Side-chain changes in a minibinder against an anti-sigma factor antagonist

The target is an anti-sigma factor antagonist from Thermomonosporaceae, possibly a single domain of the full protein.

Target sequence: MARVEITETCGTLTFPDEVDVSNGEAILEQAMRLLGAGTPALILDLTGCAFCDSNGLNVITRSQVRATELGVPMWVVLPSRGIVRRVSDVAGLQRRVAIAPDVTTAREALAAAAHS

The binder is a 72-residue miniprotein with this starting sequence: SHTPAEREEIRNIADELLFMFEIYAGYNPTLSLGNEEQVRDFVGDYFPVFSDNPRITAEDAFRAAMEIDRER

Computed backbone of the complex, before any changes:
Amino acid sequence: MARVEITETCGTLTFPDEVDVSNGEAILEQAMRLLGAGTPALILDLTGCAFCDSNGLNVITRSQVRATELGVPMWVVLPSRGIVRRVSDVAGLQRRVAIAPDVTTAREALAAAAHS
Amino acid sequence: SHTPAEREEIRNIADELLFMFEIYAGYNPTLSLGNEEQVRDFVGDYFPVFSDNPRITAEDAFRAAMEIDRER
Repeated sequence: MARVEITETCGTLTFPDEVDVSNGEAILEQAMRLLGAGTPALILDLTGCAFCDSNGLNVITRSQVRATELGVPMWVVLPSRGIVRRVSDVAGLQRRVAIAPDVTTAREALAAAAHS
Repeated sequence: SHTPAEREEIRNIADELLFMFEIYAGYNPTLSLGNEEQVRDFVGDYFPVFSDNPRITAEDAFRAAMEIDRER
């Protein structure tokens, strides 16, 4: 399960240390519930995620599809190095989702988009 | 049958899937390109991350990945 933080401006999911078949569906459900409840923005925080497989990558891509359908801005925070960063780069994830180096940068980007 | 653009897309996806498999194999030494069943399962699991084009399937990508691997 991811940790859920809800504010008036966004919902944030903080991913666990590892994402695989044991928890990927549950994390996706958490994202879908935030989006369905009308969060004004969504942040997927993988800063502390040391490993993810296809289940983790699919949470990101499927959440982006739904966020786009609802007109909800979404940012992903990836760790600066390690396997999660490397496989995200190979998958070309930056071409489909907004990626930030940390949550503060993601929040600033969301604030900037709200004023434009 | 695929168009030239679709064949190029399939080969690009297959190339990227092989690179990704090798990254994961560096993390988990039980994974091997010589194990076709592992590669097929991997391609099936990760293909949706690379494409939602209904003209291209995981099987297309797997066949292309095996062709690329034999040529290397």

The site on the target is mostly helical. Its helices supply nonpolar Leu57, Ile83, Val87, Val90 and Ala91, polar Ser54, Asn58 and Thr61, and positively charged Arg86 and Arg96. Phe51, Cys52 and Asp53 lie in a loop.

All structures and binding outcomes here come from computational prediction, and none is measured. Each trial changes the binder and is compared with the baseline, the best design up to that point.

1. Phenylalanine in place of Glu16 in the first helix, with glutamine in place of Tyr46 in the second, is expected to hurt badly. In the baseline, Glu16 only grazes the target's Val90 and Arg95, while Tyr46 rests against target residues Asp53, Ser54 and Leu57 and hydrogen-bonds to the Ser54 backbone. The variant cannot be placed reliably on the target, so its contacts are unknown and neither change can be singled out. Both are dropped.

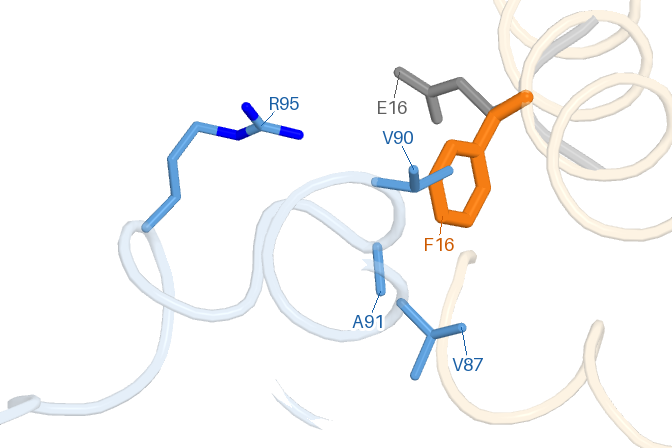
Phenylalanine in place of Glu16, overlaid on the earlier pose near target Val87, Val90, Ala91 and Arg95, with the old side chain gray, the new one orange and the target's residues blue. In every panel, a dashed line is a polar contact in that particular model; only those that persist from model to model count as bonds in the text.

2. Glutamate in place of Phe19, in the first helix, is expected to help. Both side chains lie against the target's Val90, so the contacts do not explain the gain. Possibly glutamate's methylene groups suffice for that contact while its charged tip suits the surrounding water better than a ring does. This variant becomes the baseline.

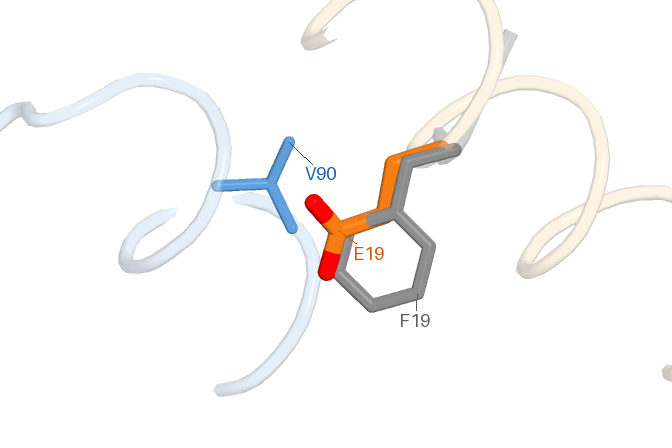
Glutamate in place of Phe19, beside the target's Val90.

3. Putting methionine in place of Tyr27 and lysine in place of Tyr46 is expected to hurt severely. Tyr27, in the first helix, meets the target's Ile83, and Tyr46 covers its Asp53, Ser54 and Leu57. The variant has no dependable pose. Trading both rings for flexible chains may remove too much packing at once, and the baseline stands.

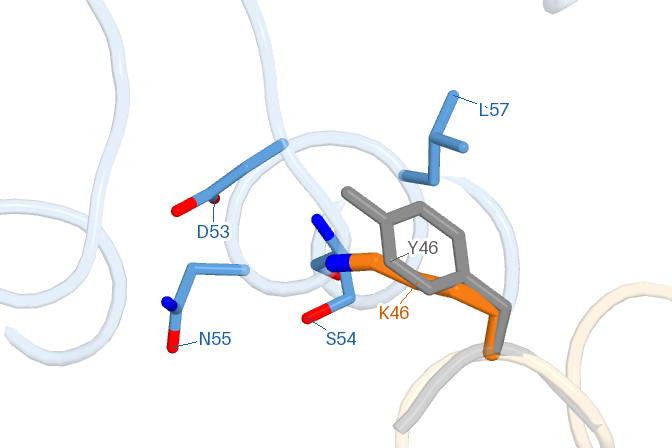
Lysine in place of Tyr46, overlaid on the earlier pose with target Asp53, Ser54, Asn55 and Leu57.

4. Leucine in place of Ile23 and phenylalanine in place of Tyr27, both in the first helix, are expected to hurt greatly. Leu23 keeps isoleucine's contacts with the target's Arg86 and Val87 but trades Ile83 for Val90. Phe27 stays on the target's Ile83 and adds Phe51. These modest shifts do not account for so large a loss, though leucine's different branching may fit poorly. Neither change is kept.

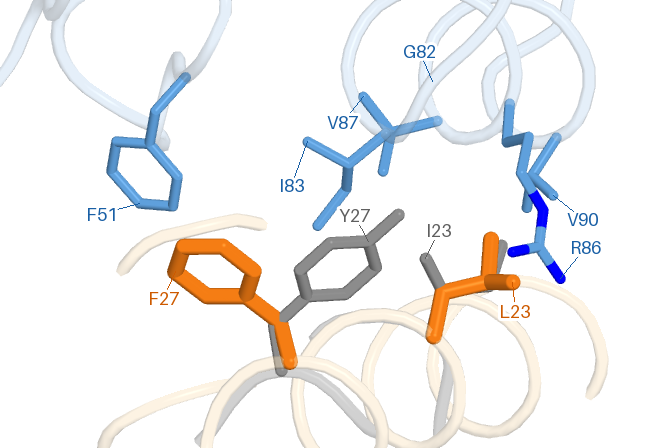
Leucine in place of Ile23 and phenylalanine in place of Tyr27, with target Phe51, Ile83, Arg86, Val87 and Val90.

5. With phenylalanine in place of Tyr46, little difference is expected. The ring still covers the target's Asp53, Ser54 and Leu57, but the hydrogen bond to the Ser54 backbone goes with the hydroxyl. Elsewhere, the binder's Tyr27 gains one to the backbone of target Ile83. The hydroxyl at position 46 appears dispensable, and the baseline is unchanged.

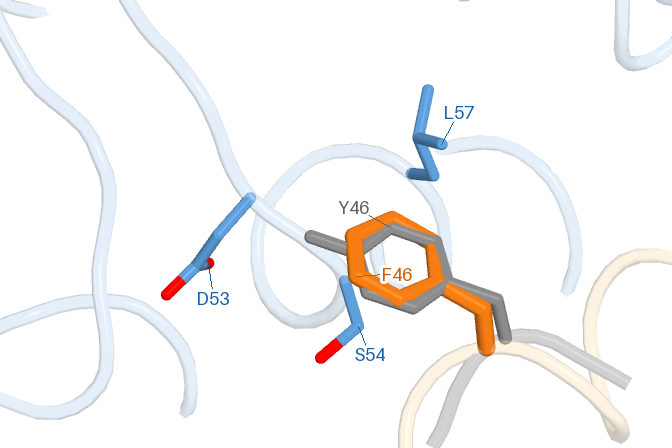
Phenylalanine in place of Tyr46, with the target's Asp53, Ser54 and Leu57.

6. Together, threonine in place of Glu16 and glutamate in place of Gly26 are expected to help. Position 16 gives up the salt bridge it makes with target Arg95 in this baseline and settles against Val90. Position 26, also in the first helix, goes from no lasting contact to a salt bridge with target Arg86. The binder's Ile23 also reaches target Val90, and its Tyr27 hydrogen-bonds to the target's Ile83 backbone. The new charge pair, added packing or a steadier helix without glycine could each contribute. Both changes enter the baseline.

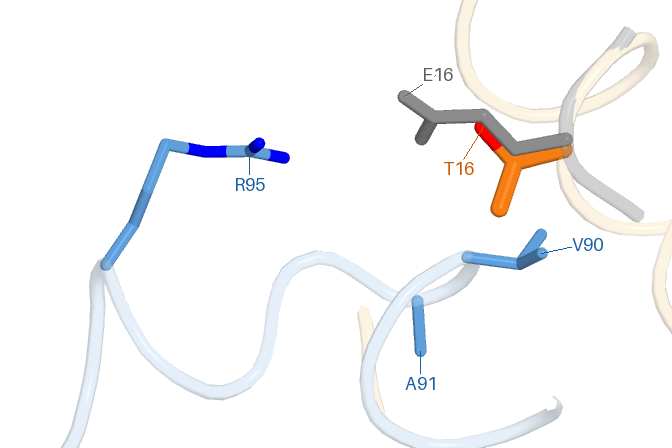
Threonine in place of Glu16, near target Val90, Ala91 and Arg95.

7. Serine in place of Asp45, in the second helix, is expected to be neutral. Aspartate only brushes the target's Ser54 and Asn58, and serine brushes Ser54 alone. The position seems too peripheral for its charge to matter, and Asp45 stays.

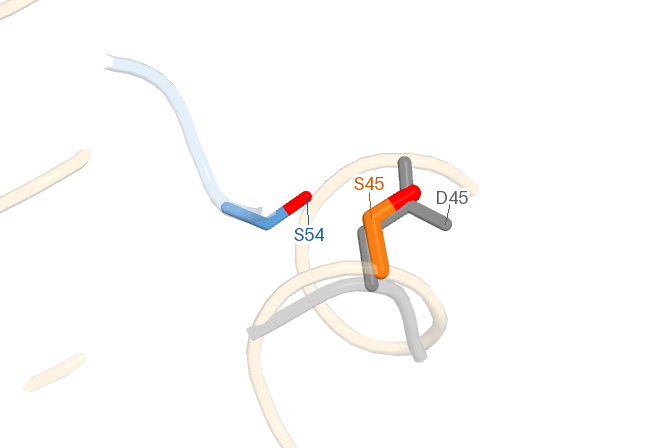
Serine in place of Asp45, next to the target's Ser54.

8. Tyrosine in place of Phe50, in the second helix, is expected to hurt. Either ring sits against the target's Ala91, so the contacts offer no clear cause. The hydroxyl may add unwelcome length or polarity beside this small nonpolar residue. The change is set aside.

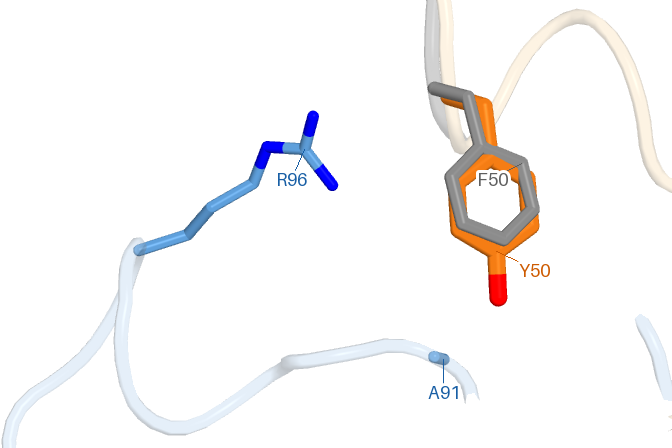
Tyrosine in place of Phe50, with target Ala91 and Arg96.

9. Aspartate in place of Ile23 is expected to hurt sharply. Isoleucine nestles among the target's Arg86, Val87 and Val90, whereas the variant finds no trustworthy placement. Burying a short, charged side chain against the valines probably costs more than the nearby arginine can repay. The baseline keeps Ile23.

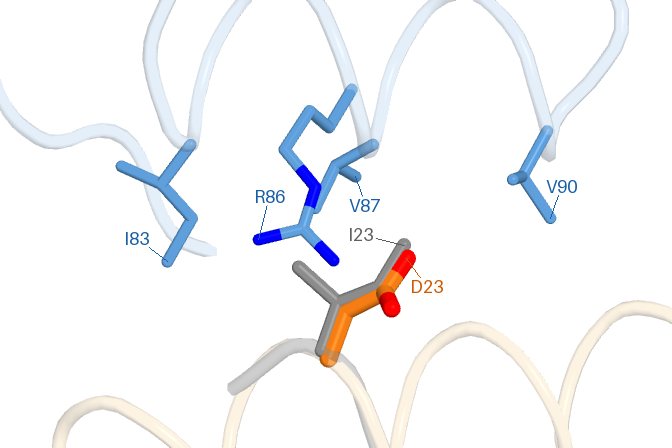
Aspartate in place of Ile23, overlaid on the earlier pose among target Ile83, Arg86, Val87 and Val90.

10. The pairing of valine in place of Met20 with tryptophan in place of Glu26 is expected to hurt. In the first helix, position 20 shifts from the target's Val90 and Ala91 to its Val87 and Val90. Trp26 merely skims target Arg86, where glutamate makes a salt bridge, and the binder's Tyr27 loses its hydrogen bond to target Ile83. Either valine's shorter reach or the lost polar contacts could be responsible. Neither change carries forward.

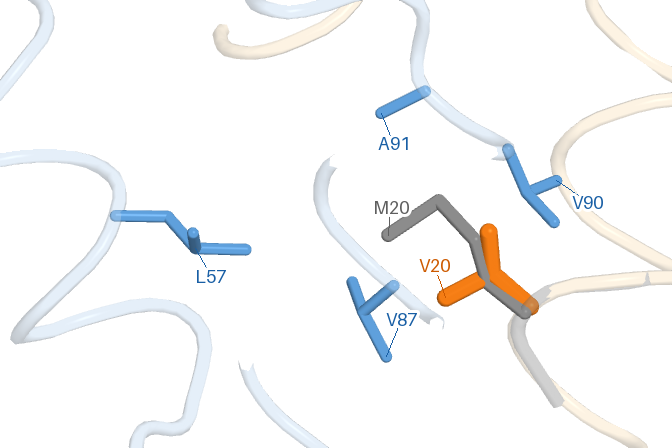
Valine in place of Met20, with target Leu57, Val87, Val90 and Ala91.

11. Glutamine in place of Glu26 is expected neither to help nor to hurt. The salt bridge with the target's Arg86 becomes a hydrogen bond, which suggests that a neutral polar partner of similar length serves this arginine about as well as a charged one. Glu26 remains.

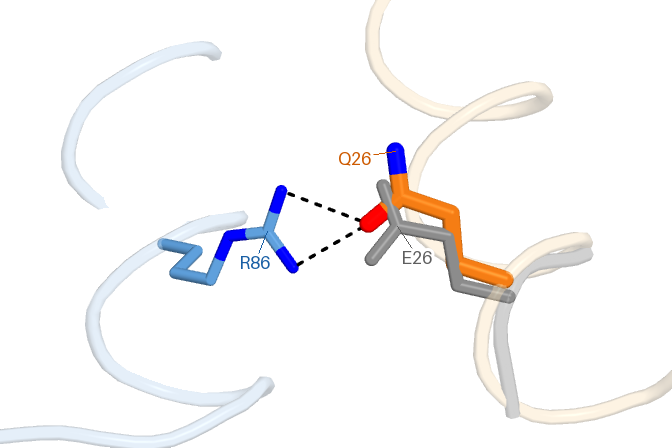
Glutamine in place of Glu26, beside the target's Arg86.

12. Methionine in place of Ile23 is expected to hurt. It meets the same target residues, Arg86, Val87 and Val90, but its neighbours adjust. The binder's Met20 loses target Val90, and its Tyr27 gains target Phe51 while losing the hydrogen bond to Ile83. Nonpolar character alone seems insufficient here, and isoleucine's compact, branched shape may help seat the helix. The baseline holds.

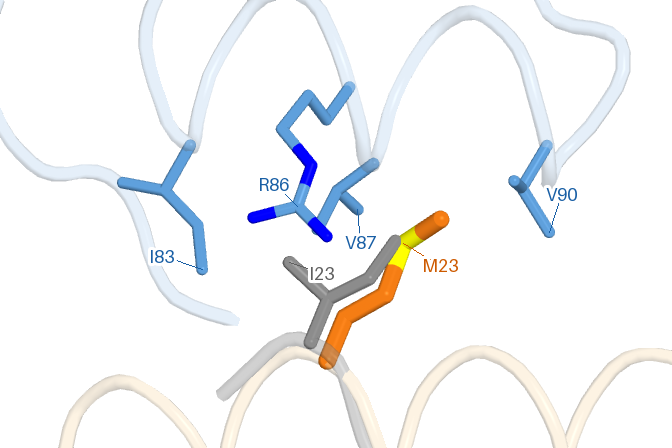
Methionine in place of Ile23, among target Ile83, Arg86, Val87 and Val90.

13. Serine in place of Thr3, with alanine in place of Asp45, is expected to have little effect. Position 3 lies in a binder loop and makes no lasting target contact with either side chain. Ala45 only skirts the target's Ser54, where aspartate skirts Ser54 and Asn58. Both positions look marginal, and neither change is adopted.

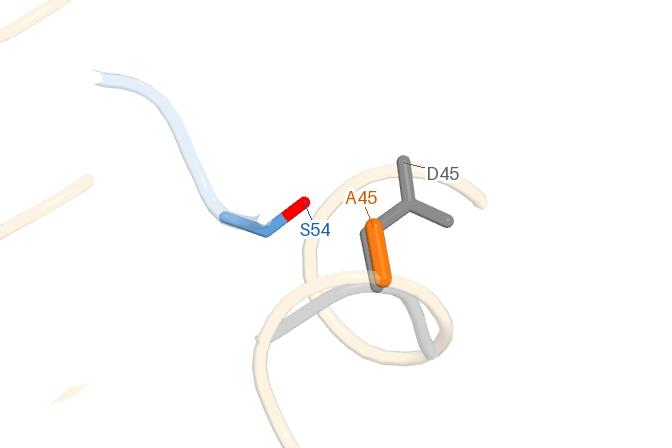
Alanine in place of Asp45, near the target's Ser54.

14. With tryptophan in place of Thr16 and isoleucine in place of Tyr27, binding is expected to stay about level. Threonine's packing against target Val90 gives way to glancing contact with Val90 and Arg95. Ile27 loses the backbone hydrogen bond to target Ile83 but lies against both Ile83 and Phe51. Meanwhile the binder's Met20 gains target Leu57, and its Ile23 loses target Val90. Gains and losses may cancel, and the baseline is retained.

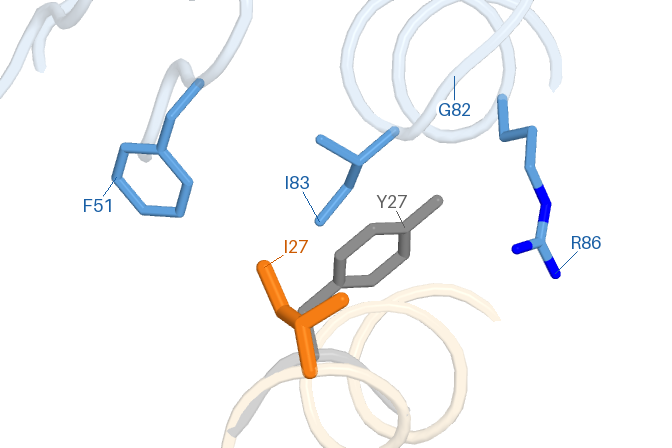
Isoleucine in place of Tyr27, with target Phe51, Gly82, Ile83 and Arg86.

15. Phenylalanine in place of Tyr46, now on the baseline carrying Thr16 and Glu26, is again expected to be neutral. As in trial 5, the ring keeps the target's Asp53, Ser54 and Leu57 and loses the backbone hydrogen bond. No bond appears elsewhere this time, which strengthens the inference that the hydroxyl adds little. Tyr46 stays.

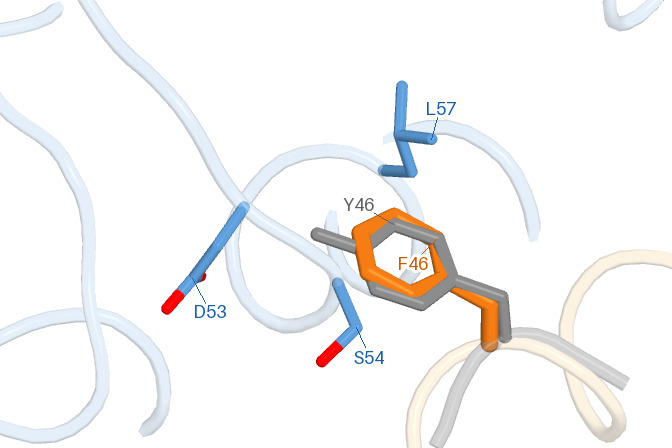
Phenylalanine in place of Tyr46, alongside target Asp53, Ser54 and Leu57.

16. Glutamine in place of Tyr46, on its own, is expected to make little difference. It gives up the target's Leu57, stays against Asp53 and hydrogen-bonds to both the backbone and side chain of Ser54. Polar bonds may compensate for the ring, but the binder adopts a different pose, so the comparison is uncertain. The loss in trial 1 may therefore involve Phe16 or the different baseline. The change is not carried forward.

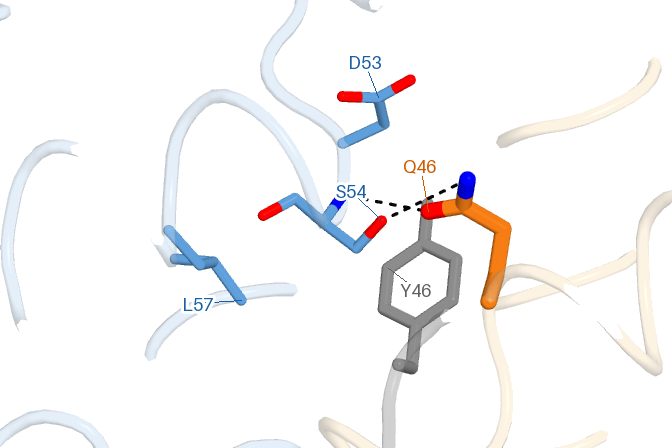
Glutamine in place of Tyr46, with target Asp53, Ser54 and Leu57.

17. From serine in place of Asp41 plus phenylalanine in place of Tyr46, no appreciable effect is expected. Position 41, in the second helix, has no stable contact with the target before or after. Phe46 once more covers the target's Asp53, Ser54 and Leu57 without the hydrogen bond. The baseline stays as it is.

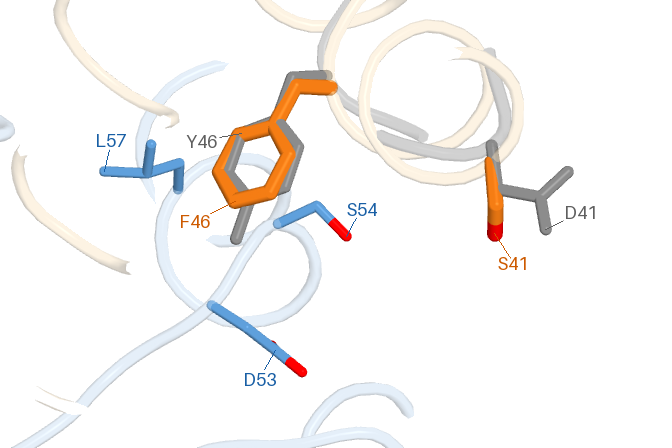
Serine in place of Asp41 and phenylalanine in place of Tyr46, with target Asp53, Ser54 and Leu57.

18. Glutamine in place of Tyr46, combined with asparagine in place of Pro48, is expected to hurt heavily. Gln46 keeps the target's Ser54 and its backbone bond and adds a hydrogen bond to Asn58, but leaves Asp53 and Leu57. Asn48 loses proline's faint touch on target Asn58. The binder's Val49 moves from target Leu57 to Thr61, its Tyr24 gains packing with target Cys52, and its Tyr27 loses the bond to target Ile83. Since Gln46 alone is tolerated, removing the rigid proline, by itself or together with the ring, probably unsettles the second helix. Both changes are discarded.

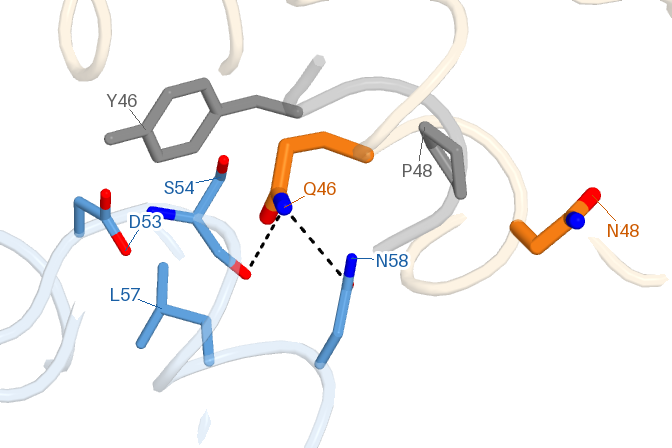
Glutamine in place of Tyr46 and asparagine in place of Pro48, with target Asp53, Ser54, Leu57 and Asn58.

19. Valine in place of Phe50 is expected to help. Phenylalanine leans on the target's Ala91, whereas valine scarcely reaches its Arg96, and the binder's Tyr27 loses its hydrogen bond to target Ile83. The contacts leave the gain unexplained. Given the loss with tyrosine in trial 8, a smaller side chain may relieve crowding. This change is kept.

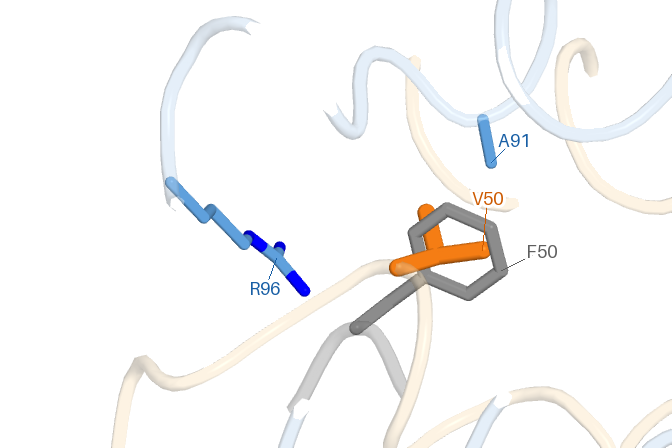
Valine in place of Phe50, near target Ala91 and Arg96.

The best design overall is the one from trial 19. It differs from the start at Thr16, Glu19, Glu26 and Val50, changes that together are expected to help greatly, and its interface is predicted with confidence.

Final sequence: SHTPAEREEIRNIADTLLEMFEIYAEYNPTLSLGNEEQVRDFVGDYFPVVSDNPRITAEDAFRAAMEIDRER

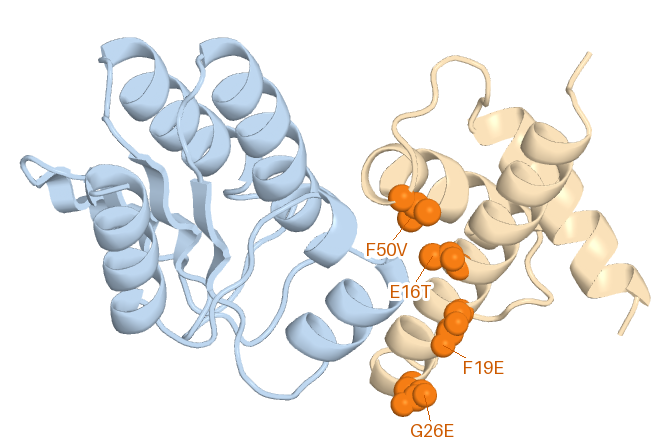
The whole final complex, with the target pale blue, the binder pale orange and the side chains that differ from the start as orange spheres.

The predictions favor a first helix that lays nonpolar side chains across the target's hydrophobic patch. The binder's Met20 covers target Val87, Val90 and Ala91, and its Ile23 fits against target Arg86, Val87 and Val90. Its Tyr24 and Tyr27 both meet target Phe51 and Ile83. Tyr24, which is never varied, also hydrogen-bonds to the target's Cys52 backbone. Around this core, polar side chains are favored: glutamate at binder position 19, and glutamate or glutamine at 26 to engage target Arg86. Threonine at 16 is compatible, though never tested alone.

On the second helix, the predictions favor tyrosine or phenylalanine at 46 over target Asp53, Ser54 and Leu57, with glutamine a less dependable option. The binder's Val49 rests on target Leu57 and bonds through its backbone to target Arg96, and valine is preferred to a ring at 50. Binder positions 3, 41 and 45 tolerate the small residues tried. The predictions argue against aspartate or methionine at 23 and tyrosine at 50. They also disfavor, as pairs, Leu23 with Phe27, Val20 with Trp26, Met27 with Lys46, and Gln46 with either Phe16 or Asn48.